Biochemist: A phenylalanine sits next to last in our target, the fungal RNA polymerase II subunit A C-terminal domain phosphatase SSU72. The site runs from its ring along a strand and across an acidic helix, and our starting design is a 64-residue minibinder.

Target: MVKFAVICASNMNRSMEAHYQLKKQGYNIESFGTGSAVRLPGPTATQPKIYHFGTAYNQIYDELKLQDKSLYTRNGLLMMLDRNRGVKSAPQRFHDEQRFFDVIFTCEERVFDAVCEELLNRAGVNSKPVHVINVDIEDNHREATLGAKTIIELAWQIEASKDLERDMDRIIEEVQNKVSHKLLYTVAFY

Starting binder: MRRRRRFRFSREERGRRRKEKYRRLRELFWMRAIMLERADELGIDKEEIKRAFKELFNEIKRED

The predicted pose of the binder on its target:
């Protein structure tokens, strides 16, 4: 069973939609963020809501609902948090996770770079390959849903492979030909 | 000197530059793995290897 991770900045939208969809399909999947904090839209562009990683989705849900139920219903955050708390308890930061994954999806190039940098900070003495695949996904509900479909297509072909090192270049090319998302790929080592 | 304008790159050229970056990263990770594996045999300090490749990664990242 391939061990998947999916990572965005705040572990709120893009990574959680993919996590939700892959978990529903029965994949071995975890999700994380790379940011220094969880950032959510607030009342204005200059007033974001900021939380530490590890703050329960339930707590964030209740706080936003108390502050302005109408706003956070209209902008979709309460529905998103309700989905999230059904998947796991809290946003988790990739830099705090020491488990090994076989395949890591990232949702934008900045996240891809942060993941690669963290992998370079780790020992690297295990010589265990990890395949890192970036899928450029805009951070909104519609694009998160479409991005999750591309990630499912990748996951399905990856699970069907008997030798990822041999097959991954072909898998990336085949999926790239089927989808509008730009795919980027590298191999790192733990 | 004139700054390089971001929108001067065509869609095809932007795609090529991103592919080149990830090809360089793949080569970086492969070379690092090889050097770490053979470090003791060659008498090379593994921490120096890790530091050097982190600097190379940062250079690749800045060239975006």
């Amino acid at each position: 069973m391939v061990k998947f991770a999916v990572i965005c900045a705040s572990n709120m939208n893009r990574s959680m939609e993919a996590h939700y969809q892959l978990k529903k399909q029965g994949y071995n999947i975890e999700s994380f963020g790379t940011g220094s904090a969880v950032r959510l839209p607030g009342p204005t562009a200059t007033q974001p809501k900021i939380y530490h990683f590890g703050t329960a989705y339930n707590q964030i849900y209740d706080e936003l609902k108390l502050q302005d139920k109408s706003l956070y219903t209209r902008n979709g955050l309460l529905m998103m948090l309700d989905r999230n708390r059904g998947v796991k308890s809290a946003p988790q930061r990739f830099h705090d996770e020491q488990r090994f994954f076989d395949v890591i999806f990232t949702c934008e190039e900045r996240v891809f770079d942060a993941v690669c940098e963290e992998l370079l900070n780790r020992a690297g003495v295990n010589s265990k390959p990890v395949h890192v695949i970036n899928v450029d996904i805009e951070d909104n509900h519609r694009e998160a849903t479409l991005g999750a479909k591309t990630i499912i297509e990748l996951a399905w072909q990856i699970e069907a492979s008997k030798d990822l090192e041999r097959d991954m270049d072909r898998i990336i090319e085949e999926v790239q030909n089927k989808v509008s998302h730009k795919l980027l790929y590298t191999v790192a080592f733990y | 000197m004139r700054r390089r304008r971001r929108f001067r790159f065509s869609r095809e050229e932007r795609g090529r530059r991103r592919k080149e970056k990830y090809r360089r990263l793949r080569e970086l990770f492969w070379m690092r793995a090889i050097m770490l594996e053979r470090a003791d045999e060659l008498g090379i300090d593994k921490e120096e290897i890790k530091r050097a490749f982190k600097e190379l990664f940062n250079e690749i990242k800045r060239e975006d």

Structural biologist: The structures here are computed, and every effect on binding is a prediction, not a measurement.

Biochemist: What does F29T do, in the binder's first helix?

Structural biologist: Phe29 lies against the target's Cys116, Leu120, Val187, Ala188 and Phe189. With threonine the modelled interface deteriorates, and the binder has no reliable placement. Threonine is probably too small and polar for this hydrophobic patch.

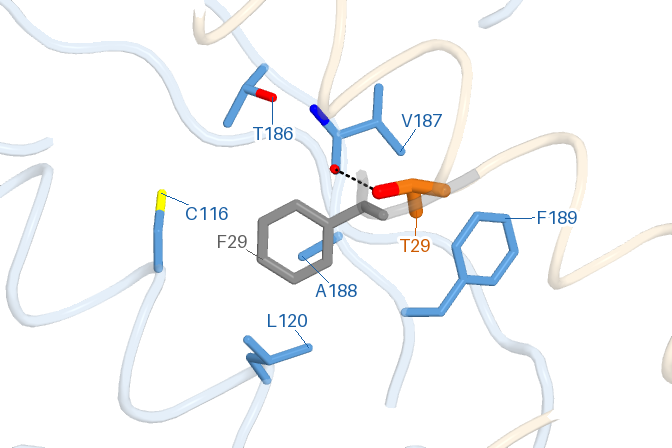
F29T near Cys116, Leu120 and Phe189, with the old side chain gray, the new one orange and target residues blue. Here and below, any dashes link polar atoms that lie close in one sampled model; a bond that most other predictions lack is treated as absent in the text.

Biochemist: And R18Q?

Structural biologist: Arg18 forms salt bridges with the target's Glu109 and Asp136 and touches Leu184. The variant is about level by the score, so the start remains the running best. Glutamine hydrogen-bonds to the target's Glu109 and Lys182, which may offset the lost bridges.

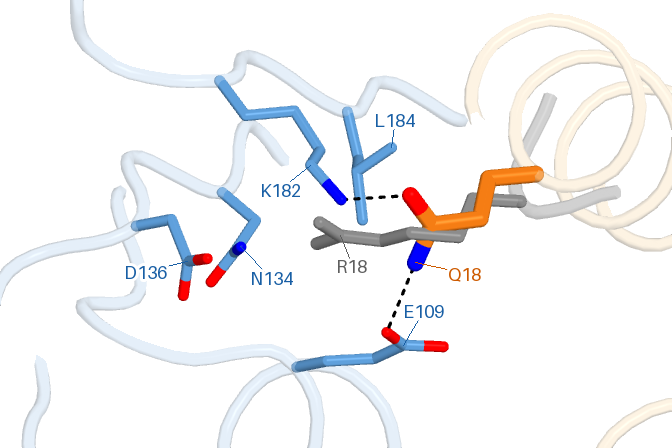
R18Q beside target Glu109, Asp136, Lys182 and Leu184.

Biochemist: What about G15H?

Structural biologist: Gly15, in the first helix, makes no lasting target contact. The modelled interface improves greatly, and this becomes the running best. Histidine rests against the target's Lys182 and Leu184, probably extending the interface along the strand. Replacing flexible glycine may also steady the helix.

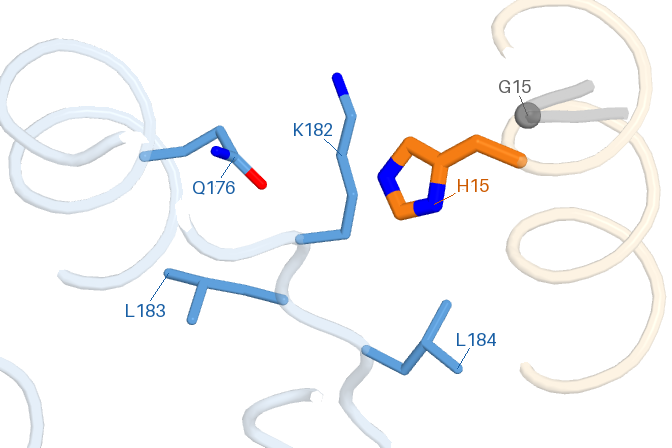
G15H with target Lys182, Leu183 and Leu184.

Biochemist: With His15 carried forward, how does E37L fare?

Structural biologist: Glu37, further along that helix, only grazes the target's Ser127. The mutant is far inferior by the score. Leucine grazes the same serine, and binder Phe57 loses contact with target Asp113, but that hardly explains so large an effect.

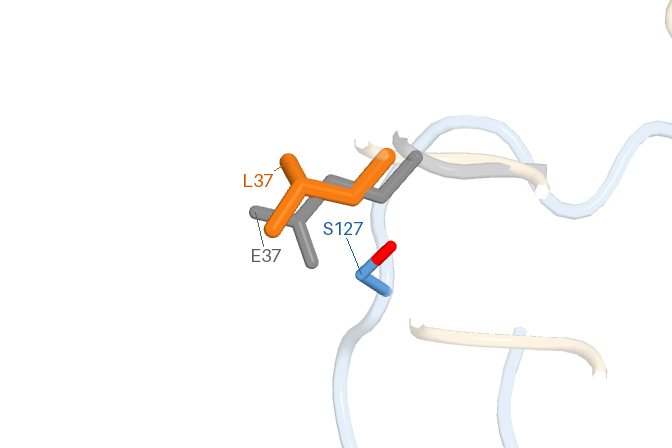
E37L next to target Ser127.

Biochemist: What happens with R32P?

Structural biologist: Arg32 leans on the target's Leu120 and hydrogen-bonds to its backbone. The modelled interface deteriorates sharply, leaving the binder's position uncertain. Proline cannot donate that bond, which probably matters, and it may distort the helix too.

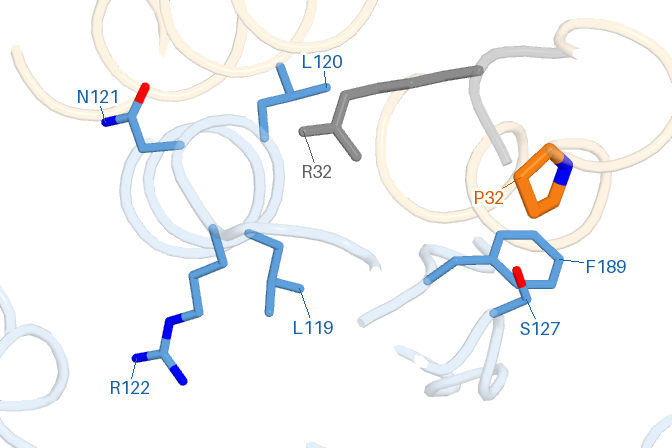
R32P laid onto the earlier design's pose, near target Leu120, Asn121 and Arg122.

Biochemist: And L28A, one turn back?

Structural biologist: Leu28 merely brushes the target's Leu120. By the score, alanine is far inferior, and no dependable binding arrangement emerges. Direct contacts explain little here; leucine may support the binder's own fold.

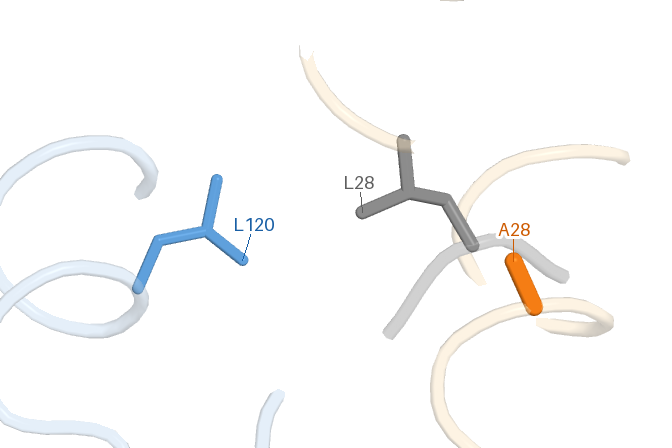
L28A near target Leu120.

Biochemist: How does the round with F29L go?

Structural biologist: In the running best, Phe29 covers the target's Cys116, Leu120, Val187 and Ala188. The modelled interface deteriorates greatly. Leucine reaches only the target's Phe189, and contacts shift along the helix, with binder Tyr22 losing its backbone hydrogen bond to target Thr186. Hydrophobicity alone seems insufficient without the broad, flat ring.

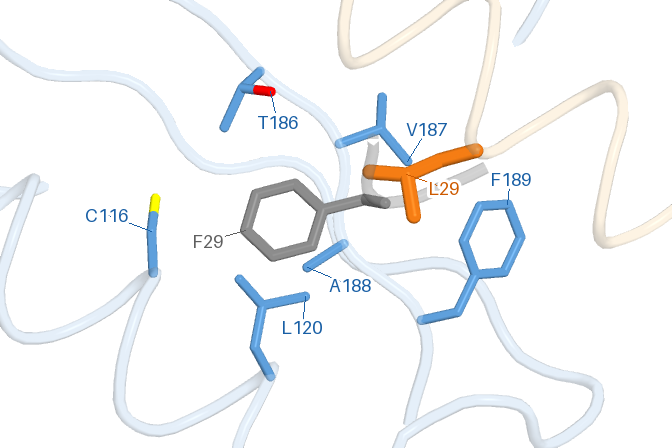
F29L among target Cys116, Leu120, Val187 and Phe189.

Biochemist: And F29Y?

Structural biologist: This replaces the same ring on the same patch. Tyrosine is far inferior by the score, and the binder cannot be placed with confidence. Its hydroxyl may crowd the patch or be buried without a partner, so both shape and nonpolar character appear to count.

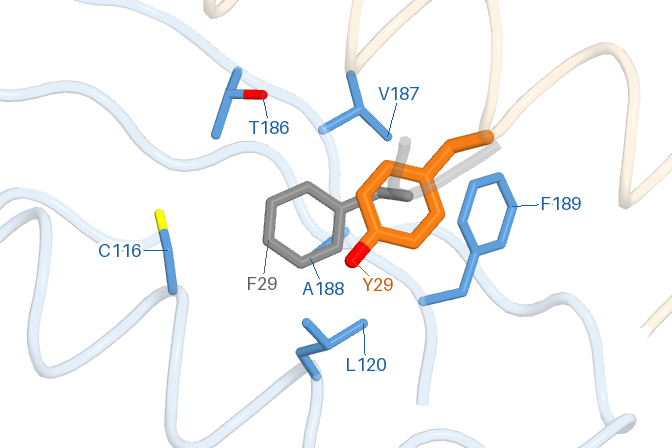
F29Y among target Cys116, Leu120, Ala188 and Phe189.

Biochemist: What does L25K do?

Structural biologist: Leu25, in the first helix, has only glancing contact with the target's Thr186. The modelled interface deteriorates severely, with no settled position for the binder. That faint contact cannot explain it, though a charge may be costly so near the hydrophobic patch.

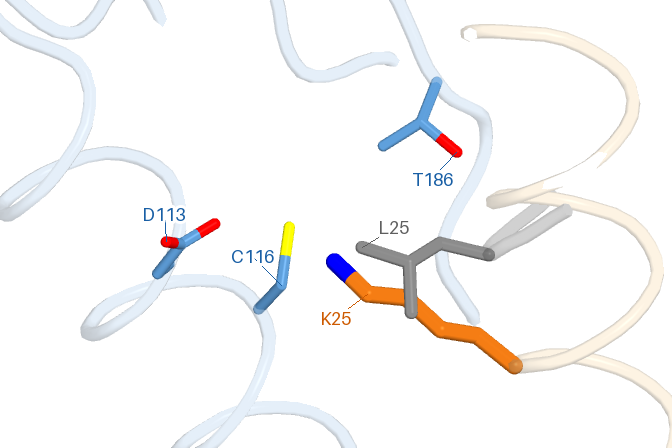
L25K with target Asp113, Cys116 and Thr186.

Biochemist: In the second helix, what about K54V?

Structural biologist: Lys54 forms a salt bridge with the target's Glu117 and a hydrogen bond with Asn121. The mutation is inferior by the score. Valine touches the target's Leu120 instead, which apparently does not repay the lost polar contacts.

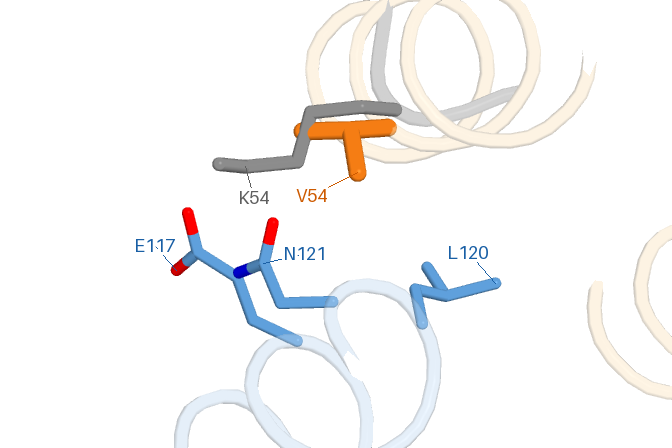
K54V beside target Glu117, Leu120 and Asn121.

Biochemist: And K61G, in the same helix?

Structural biologist: Lys61 lies against the target's Asp113 and pairs with Glu117. Here the modelled interface deteriorates greatly. Glycine keeps no stable contact, and binder Phe57 also loses Asp113. Removing the side chain probably sacrifices packing and loosens the end of the helix.

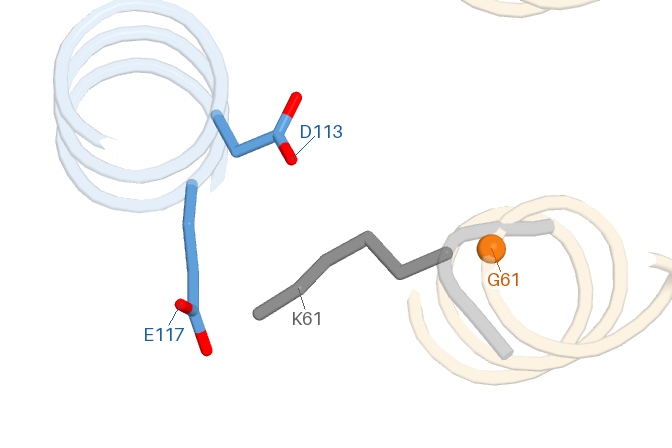
K61G opposite target Asp113 and Glu117.

Biochemist: How does W30Y fare?

Structural biologist: Trp30, in the first helix, rests on the target's Phe189. Tyrosine is superior by the score and joins His15 in the running best. It keeps that contact, adds the target's Val187 and hydrogen-bonds to Glu165. The smaller ring may fit this edge of the patch better, with its hydroxyl able to reach a polar partner.

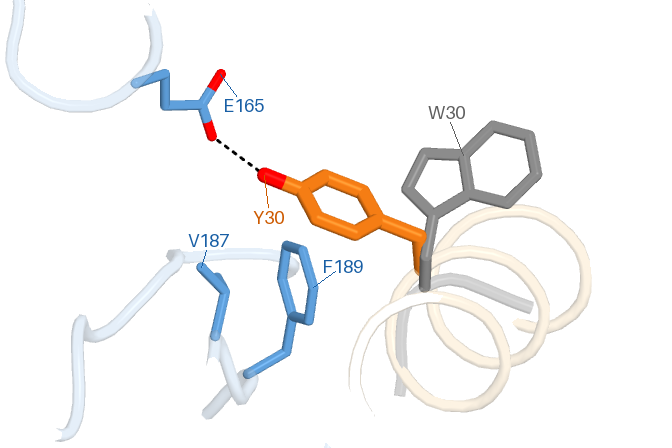
W30Y with target Glu165, Val187 and Phe189.

Biochemist: On that design, what does K61M do?

Structural biologist: Lys61 now has just its salt bridge to the target's Glu117. The modelled interface improves, and Met61 is carried forward. Methionine lies against target Asp113, while binder Leu25 gains contact with target Cys116. Taken with the glycine result, this suggests that a long, helix-friendly side chain matters more here than charge.

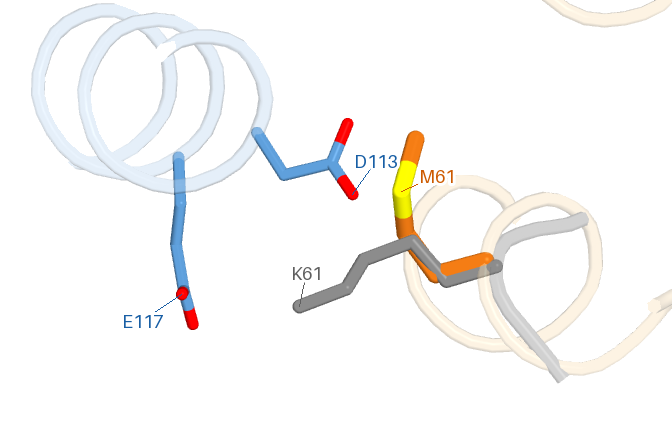
K61M opposite target Asp113 and Glu117.

Biochemist: What about R18S?

Structural biologist: Arg18 still bridges to the target's Glu109 and Asp136 and touches Leu184. The score is essentially unchanged, and the running best keeps arginine. Serine retains only the Leu184 contact. Since glutamine is tolerated too, these bridges probably add little, perhaps because water competes for the charges.

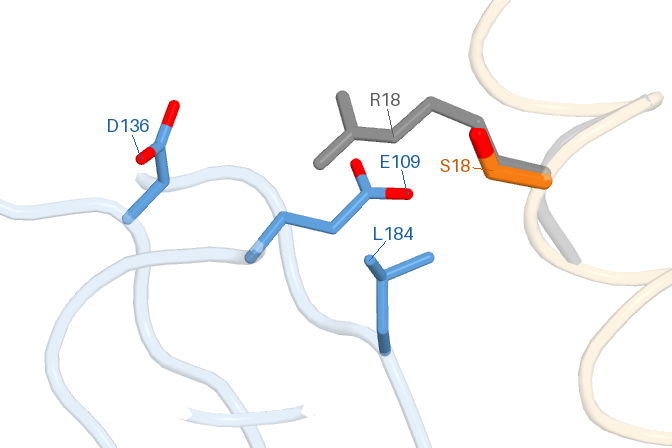
R18S beside target Glu109, Asp136 and Leu184.

Biochemist: And the round with R26K?

Structural biologist: Arg26, in the first helix, pairs with the target's Asp169, touches Val187 and has a backbone hydrogen bond with Thr186. The modelled interface holds about steady, so arginine stays. Lysine reproduces these contacts, suggesting that either long, positive side chain serves.

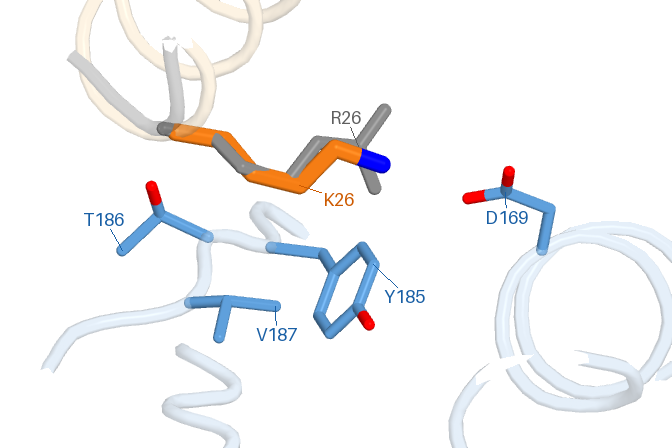
R26K with target Asp169, Thr186 and Val187.

Biochemist: What happens with R32L?

Structural biologist: Arg32 still sits against the target's Leu120, bonded to its backbone. Leucine is far inferior by the score, with no trustworthy placement of the binder. Because leucine suits helices, distortion alone is unlikely to explain both this result and proline's. The shared loss is arginine's hydrogen bond, reach and charge.

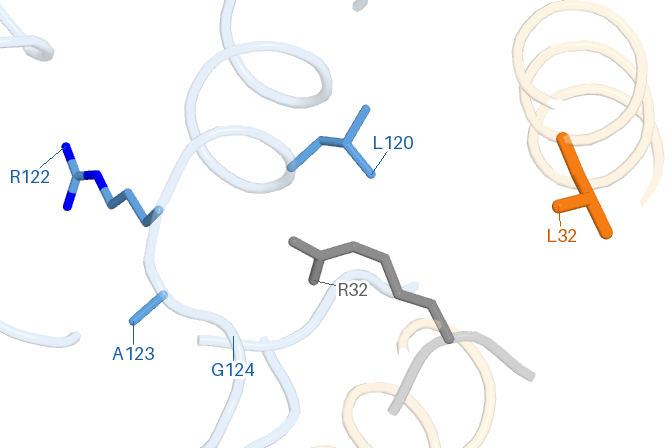
R32L laid onto the earlier design's pose, near target Leu120, Arg122 and Ala123.

Biochemist: Which design is best overall?

Structural biologist: The one carrying G15H/W30Y/K61M. It is far superior to the start by the score, and its interface is predicted with confidence.

Final binder: MRRRRRFRFSREERHRRRKEKYRRLRELFYMRAIMLERADELGIDKEEIKRAFKELFNEIMRED

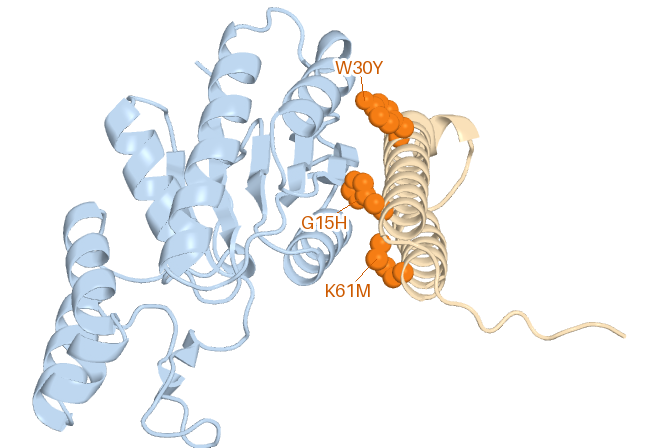
The whole final complex, with the target pale blue, the binder pale orange and the side chains of G15H/W30Y/K61M as orange spheres.

Biochemist: So what does this target want from a binder?

Structural biologist: The predictions favor phenylalanine at binder position 29, on the patch formed by the target's Cys116, Leu120 and Val187 through Phe189. Beside it they favor tyrosine at 30 and arginine at 32. Tyr30's hydrogen bond to target Glu165 is absent from the final model, so its packing is the more consistent feature. Binder Tyr22 and Phe57 also make broad contacts, though no mutation tests them.

Along the target's strand, the predictions favor histidine at binder position 15 and accept arginine or lysine at 26, while position 18 tolerates glutamine or serine. Facing the acidic helix, they favor lysine at 54 and methionine at 61, so an acidic neighbour does not always call for a positive charge.

They disfavor threonine, leucine or tyrosine at 29, proline or leucine at 32, valine at 54 and glycine at 61. They also favor keeping binder Leu25, Leu28 and Glu37: each has little contact with the target, yet the one replacement tried at each carries a large predicted cost.